Designing a nanobody against a bacterial carrier domain-containing protein

The target is a bacterial carrier domain-containing protein, with this sequence: MDSALFLENIHEALNNQVDELTLETAFQELEKWDSLASVSTVAMIYAEYDVQVSGDELLSCKTLGELKNKIVQKQQMLS

The starting nanobody, numbered sequentially along its chain, is: QVQLQESGGGLVQPGGSLRLSCAASGSISSILFMGWYRQVPGKERELVATILTEELIMFADSARGRFTISRGNAKNTVYLQMNNLKPEDTAVYYCWSMRVGSYGDPTWGQGTQVTVSS

Backbone model:
């Protein structure tokens, strides 16, 4: 999975309301992170990466890097 | 363009039930998610429930166990069954939808009032 593209997809899911994202970003601590951000992120993951990450699974991830790893893990389980 | 129309709101006693409906029209083939938010006067809109697939449904904690969400056969209608309603459920309920390629920029309906009062 391309990390730059992943971060761009996350940025779009946040309606482009954040300036800087890295894999170290604690995304749930962002001021703009709310329920819409959570739903948009789950939707983006399903549409762009073909895996289902539940809301509870999303909440279990502290950083965007952890979320990326969760997505990759789920993609490998489907292969 | 997508248009959303809510129905089924109204006045109900505590412990009662309501079923909200939302129908999408227009360019509906691009719709990915549909769901419900609500807004109590003086507060921000909050998630109630959203559905992508029968296996991927998200609920707010306040709705979990009392509300169910489903999609109609044509996938352009979403329903919210609300049971055991409480006064704190009083709000304007908004249908919303999210399109492929436009994450974070949902389409909203005009809202339907739900009032839970004795």
């Amino acid at each position: 999975m391309d990390s730059a593209l992943f971060l761009e997809n996350i940025h779009e899911a946040l309606n482009n309301q954040v300036d800087e994202l890295t894999l170290e970003t604690a995304f749930q601590e962002l001021e703009k992170w709310d329920s819409l951000a959570s739903v948009s992120t789950v939707a983006m993951i399903y549409a762009e990466y073909d895996v289902q990450v539940s809301g509870d699974e999303l909440l279990s991830c502290k950083t965007l890097g952890e979320l990326k790893n969760k997505i990759v893990q789920k993609q490998q389980m489907l292969s | 363009q997508v248009q959303l129309q809510e129905s089924g709101g109204g006045l109900v006693q505590p412990g009662g039930s309501l079923r909200l409906s939302c129908a999408a029209s227009g360019s509906i083939s691009s719709i990915l998610f549909m769901g419900w938010y609500r807004q109590v006067p003086g507060k921000e809109r909050e998630l109630v429930a959203t559905i992508l697939t029968e296996e991927l449904i998200m609920f707010a904690d306040s709705a979990r166990g009392r509300f169910t969400i489903s999609r109609g056969n044509a996938k352009n209608t979403v329903y919210l069954q609300m049971n055991n309603l409480k006064p704190e459920d009083t709000a304007v309920y908004y249908c919303w939808s999210m399109r492929v390629g436009s994450y974070g920029d949902p389409t909203w309906g005009q809202g339907t009032q739900v009032t839970v009062s004795s």

All structures and binding changes here are computed predictions, not measurements.

In the binder's CDR1, F33 rests against the target's V39, V42 and A43, while in CDR2, T50 meets V39, and T53 touches Y46 and hydrogen-bonds to Q52. What do F33→W, T50→I and T53→G do together? They bring a predicted loss, and the starting design remains the baseline. The model cannot place the variant reliably, so crowding near V39 and the removal of T53's hydroxyl are only possible causes.

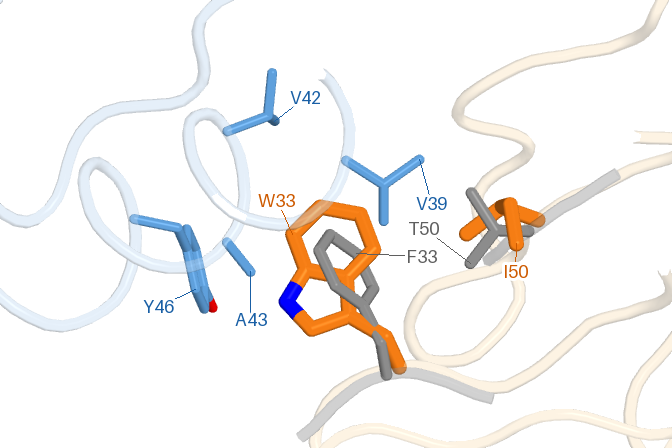
F33→W and T50→I near the target's V39, V42, A43 and Y46, with old side chains gray, new ones orange and target residues blue. Each close-up shows one of several predicted models, with close polar atoms joined by dashes; the text follows the consensus of the predictions, so the two can differ.

The binder's D105, in CDR3, only grazes the target's N15. Does removing its charge with D105→N matter? Predicted binding is essentially unchanged, and the baseline stands. Asparagine makes the same faint contact, suggesting the charge contributes little.

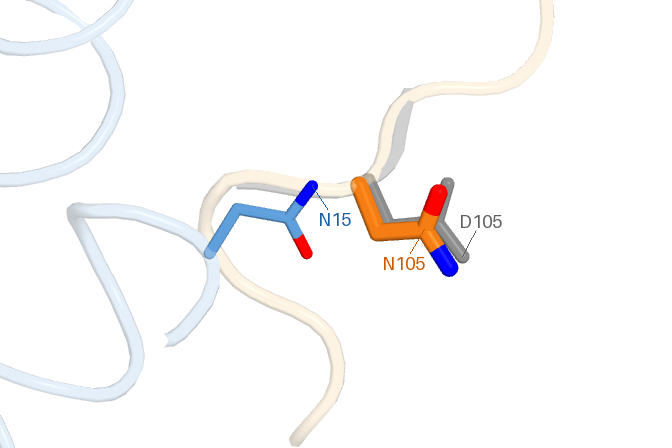
D105→N beside the target's N15.

In CDR2, E55 brushes the target's Q52, and L56 lies against V42 and Q52. What if E55→R and L56→F accompany D105→N? No real change is predicted, and none is kept. Phenylalanine retains leucine's partners and adds V53, but the binder loses T53's hydrogen bond and the contacts of L47 with S35 and M58 with S38. These shifts may cancel.

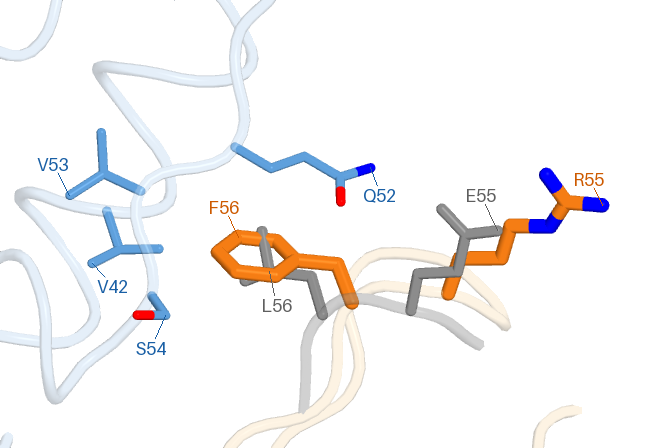
L56→F and E55→R with the target's V42, Q52, V53 and S54.

The binder's S29, in CDR1, has no lasting contact with the target. Can S29→D make a difference from there? It is expected neither to help nor to hurt, and is dropped. The aspartate also stays clear of the target, and a new contact between the binder's W96 and the target's L36 brings no evident benefit.

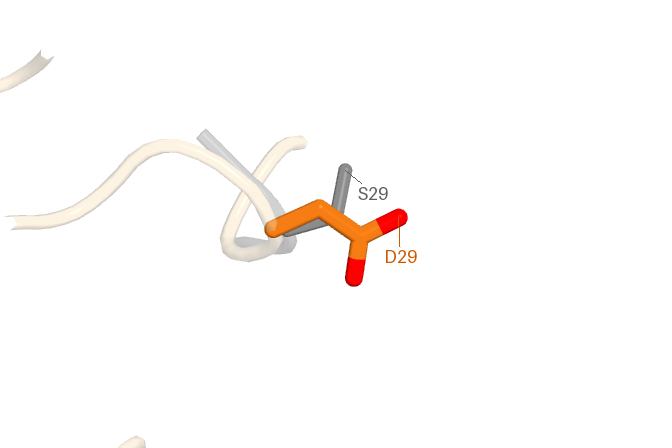
S29→D, with no target residue near enough to draw.

The binder's L52, in CDR2, leans on the target's Y46, L56 covers V42 and Q52, and G101 in CDR3 skims E12. How do L52→I, L56→R and G101→V fare? The variant is predicted to bind much more weakly and is discarded. No trustworthy pose emerges, though a charged arginine beside nonpolar V42 is a plausible liability.

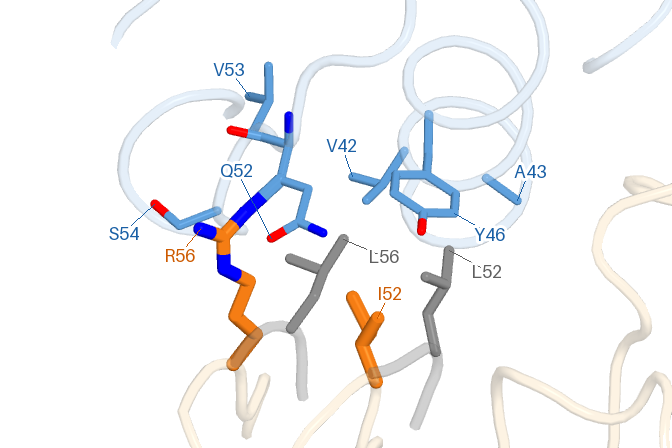
L56→R and L52→I with the target's V42, A43, Y46, Q52, V53 and S54.

In CDR3, Y103 spans the target's A13, A43, M44, A47 and E48, hydrogen-bonding to E48. L32 in CDR1 lightly touches A43 and A47, and L52 meets Y46. What follows from L32→K, L52→Y and Y103→E? A large predicted loss leaves the baseline in place. The binding arrangement is uncertain, but glutamate would put a negative charge on a mostly nonpolar patch beside acidic E48.

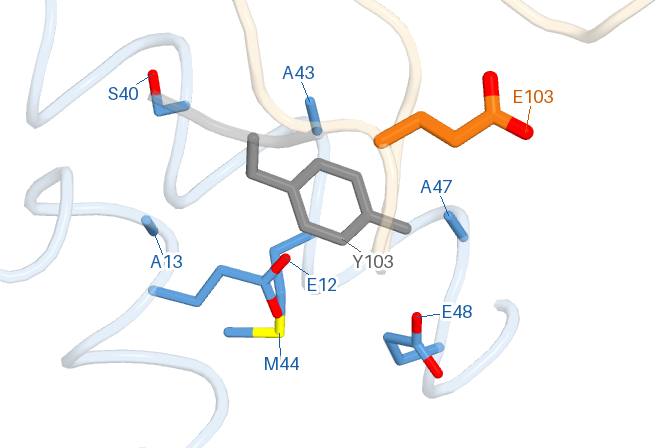
Y103→E, laid onto the earlier design's pose, with target residues including A13, M44, A47 and E48.

The binder's W96, at the base of CDR3, presses against the target's V39. What happens with W96→M alone? The predicted gain is large, and this becomes the baseline. Methionine merely brushes L36, while F33 loses contact with V42 and Y103 with A43. These contacts do not explain the gain; perhaps a slimmer, flexible side chain lets the surrounding interface settle better.

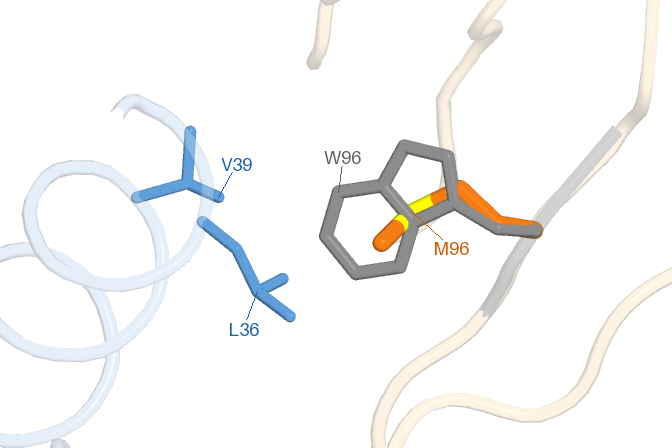
W96→M near the target's L36 and V39.

The binder's L56 now touches the target's V42, Q52 and S54. In CDR3, M98 contacts S40, and G104 hydrogen-bonds to S40 through its backbone. Where do L56→Q, M98→H and G104→L lead? They are expected to hurt badly, and the baseline holds. With no dependable pose, lost nonpolar contact at 56 and added bulk at 104 remain conjectures.

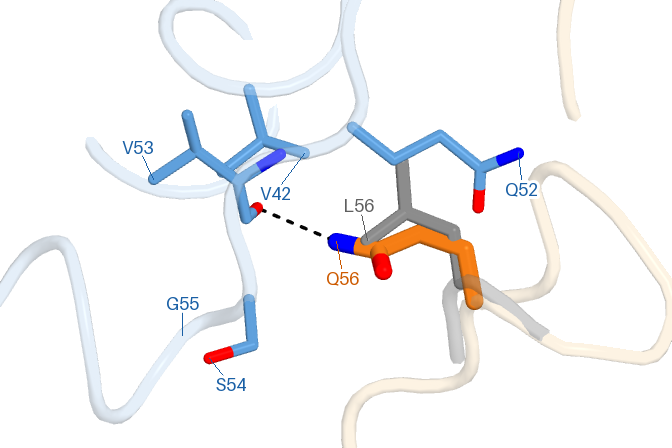
L56→Q with the target's V42, Q52, V53, S54 and G55.

The binder's T50 meets V39, L52 lies against A43 and Y46, and G104 bonds to S40. What comes of T50→I, L52→K and G104→T? This trial gives a large predicted loss and is set aside. Isoleucine still meets V39, and lysine hydrogen-bonds to Y46 but leaves A43. Threonine touches A13 without the S40 bond. The framework's Y37 trades its hydrogen bond to the S35 side chain for one to the backbone, and the binder's R64 gains a salt bridge to D56. The new polar links apparently cannot offset the disturbed fit.

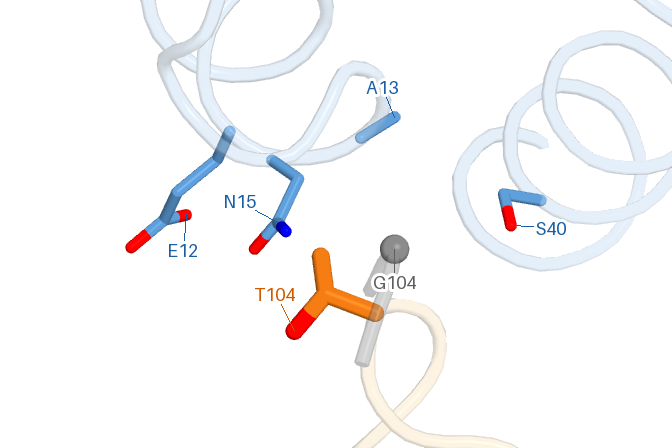
G104→T with the target's E12, A13, N15 and S40.

The binder's F33 covers the target's V39 and A43, T50 also meets V39, and G101 skims E12. How does the design respond to F33→I, T50→N and G101→V? It is predicted to bind more weakly, so nothing carries forward. Isoleucine reaches V39 but not A43, asparagine stays at V39, and valine remains peripheral. Y37 loses its hydrogen bonds to S35 and the L36 backbone, suggesting that changes around V39 shift how the framework sits.

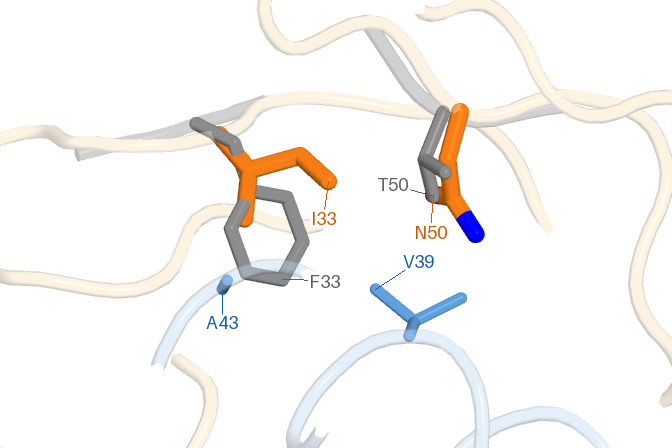
F33→I and T50→N beside the target's V39 and A43.

The binder's G101 has only its faint contact with E12. What does G101→H do by itself? The prediction is about level, and the baseline stays. Histidine forms a hydrogen bond to the target's E48, but at the interface's edge such a bond may do little more than replace one to water.

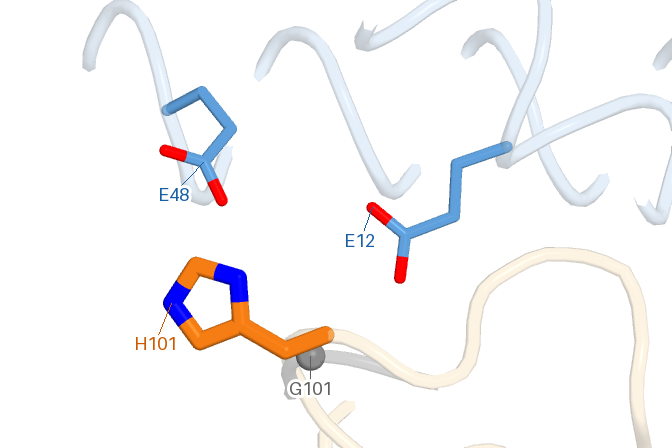
G101→H with the target's E12 and E48.

The binder's Y103 now contacts E12, A13, M44, A47 and E48, still hydrogen-bonding to E48. What is the effect of Y103→V? Predicted binding hardly moves, and tyrosine is retained. Valine touches A13, S40 and M44, while both the E48 bond and G104's bond to S40 disappear. A smaller nonpolar group seems sufficient, and neither bond looks essential.

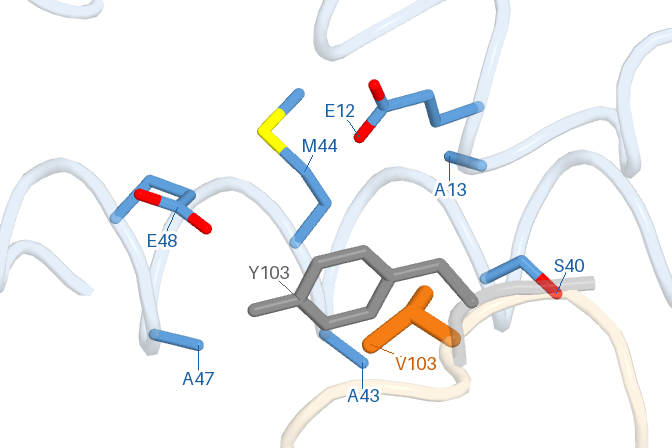
Y103→V with target residues including A13, S40, M44 and E48.

The binder's T53 touches Y46 and bonds to Q52, L56 covers V42, Q52 and S54, and G104 bonds to S40. How do T53→I, L56→N and G104→S compare with the baseline? They are expected to hurt and are not kept. Isoleucine touches Q52 but cannot hydrogen-bond with it. Asparagine bonds to the V53 backbone, and serine bonds to the E12 backbone and touches N15. These bonds may be poor compensation for the contacts given up at V42 and Y46.

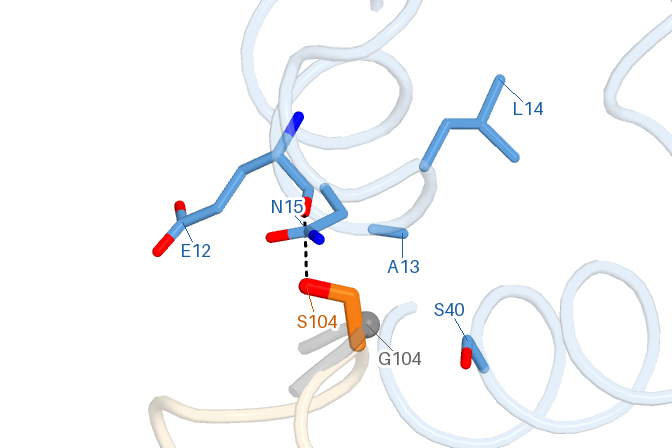
G104→S with the target's E12, A13, L14, N15 and S40.

In CDR3, G101 and S102 both graze the target's E12, and G104 bonds to S40. What about the larger side chains of G101→M, S102→Y and G104→R? The result is a predicted loss, with the baseline unchanged. Methionine and tyrosine find no stable partner, and arginine lies against N15. M98 leaves S40, and Y103 loses its close fit with E12 and E48, so the bulk probably displaces the loop.

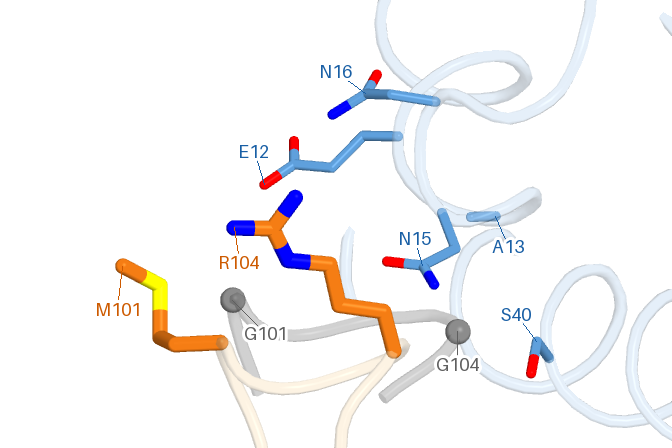
G104→R and G101→M with the target's E12, A13, N15, N16 and S40.

The binder's L56 still sits against V42, Q52 and S54. What does L56→S do alone? Weaker binding is predicted, and leucine stays. Serine only skims V42 and Q52. This isolated replacement suggests a need for nonpolar bulk, consistent with phenylalanine being tolerated and with the losses in trials containing arginine, glutamine or asparagine here.

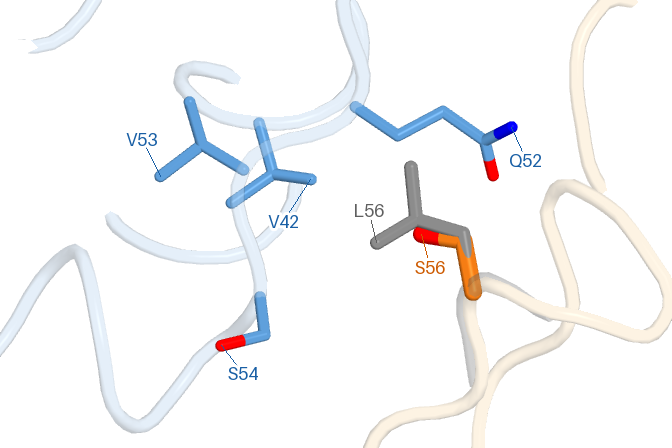
L56→S with the target's V42, Q52, V53 and S54.

The binder's I28, in CDR1, makes no persistent target contact, while M98 touches S40. What results from I28→T and M98→S? The pair gives a predicted gain and joins the baseline. Neither new side chain holds a contact, but Y103's backbone takes over the S40 bond from G104, which now bonds backbone to backbone with E12. A smaller residue at 98 may give CDR3 room to reseat, though the replacements are not tested separately.

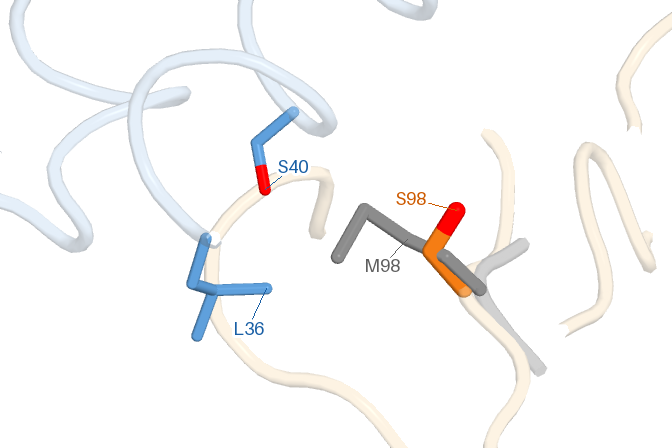
M98→S near the target's L36 and S40.

The binder's F33 covers V39 and A43, and P106 in CDR3 rests on L36. Y103 spans E12, A13, M44, A47 and E48, bonding to E48 and, through its backbone, S40. What do F33→M, Y103→M and P106→V bring? The variant is predicted to bind more tightly and becomes the baseline. M33 keeps V39 and A43, while V106 only brushes L36. M103 lies in a different place, against L14, L36 and A37, with backbone bonds to A13 and S40. The binder's S102 replaces G104 in bonding to the E12 backbone, and its L32 and L47 gain contacts with Y46 and V39, respectively. Flexible methionine may suit its nonpolar niche, but the credit belongs to the combination.

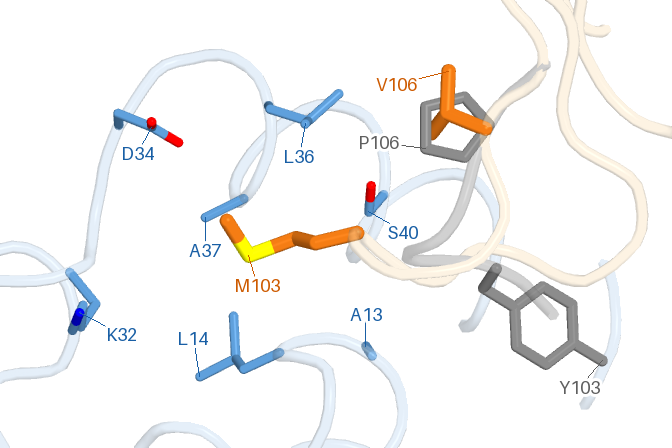
Y103→M and P106→V, with the old binder laid onto the new pose, near target residues including A13, L14, L36, A37 and S40.

The binder's T50 still meets the target's V39. How does T50→D fare? It is expected to hurt, and threonine remains. Aspartate keeps the V39 contact, but Y37 loses its bonds to S35 and L36, and L32 leaves A47. Burying a charge against valine is probably costly. Since variants with isoleucine or asparagine also lose ground, threonine's particular size and shape may matter too.

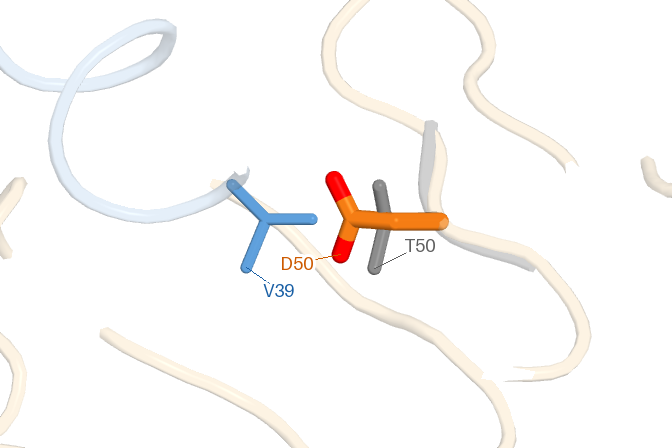
T50→D beside the target's V39.

The best design carries I28→T, F33→M, W96→M, M98→S, Y103→M and P106→V. It has a confidently modelled interface and a large predicted gain over the start. Its sequence is: QVQLQESGGGLVQPGGSLRLSCAASGSTSSILMMGWYRQVPGKERELVATILTEELIMFADSARGRFTISRGNAKNTVYLQMNNLKPEDTAVYYCMSSRVGSMGDVTWGQGTQVTVSS

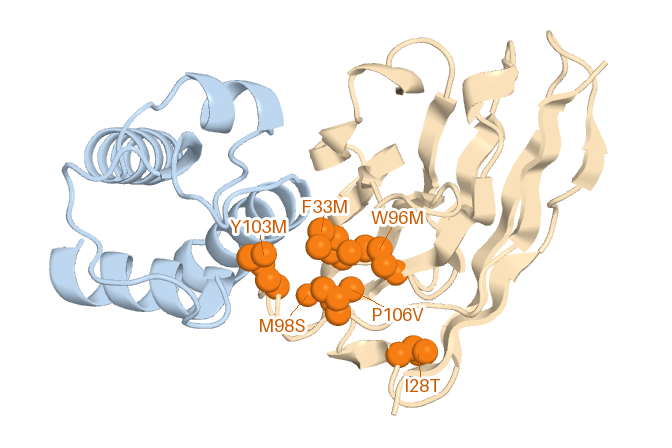
The final complex, with the target pale blue, the binder pale orange and the side chains that differ from the start shown as orange spheres.

The predictions favor nonpolar cover over the target's helical surface from L36 to A47. The binder's M33, L47, T50 and M58 surround V39, L32 and L52 meet A43 and Y46, and position 56 needs a substantial nonpolar side chain against V42. Polar support comes from Y37 bonding to S35 and the L36 backbone, T53 to Q52, and R64 to D56.

In CDR3, the predictions favor methionine over tryptophan at 96 and, within combinations, a small residue at 98 and methionine at 103 against L14, L36 and A37, with the loop bonding to E12, A13 and S40. Glycine is the safest choice at 104, since every trial replacing it shows a predicted loss, though always alongside other replacements. The predictions disfavor charge against V39 and small or polar residues at 56, and give little reward for changes at the rim.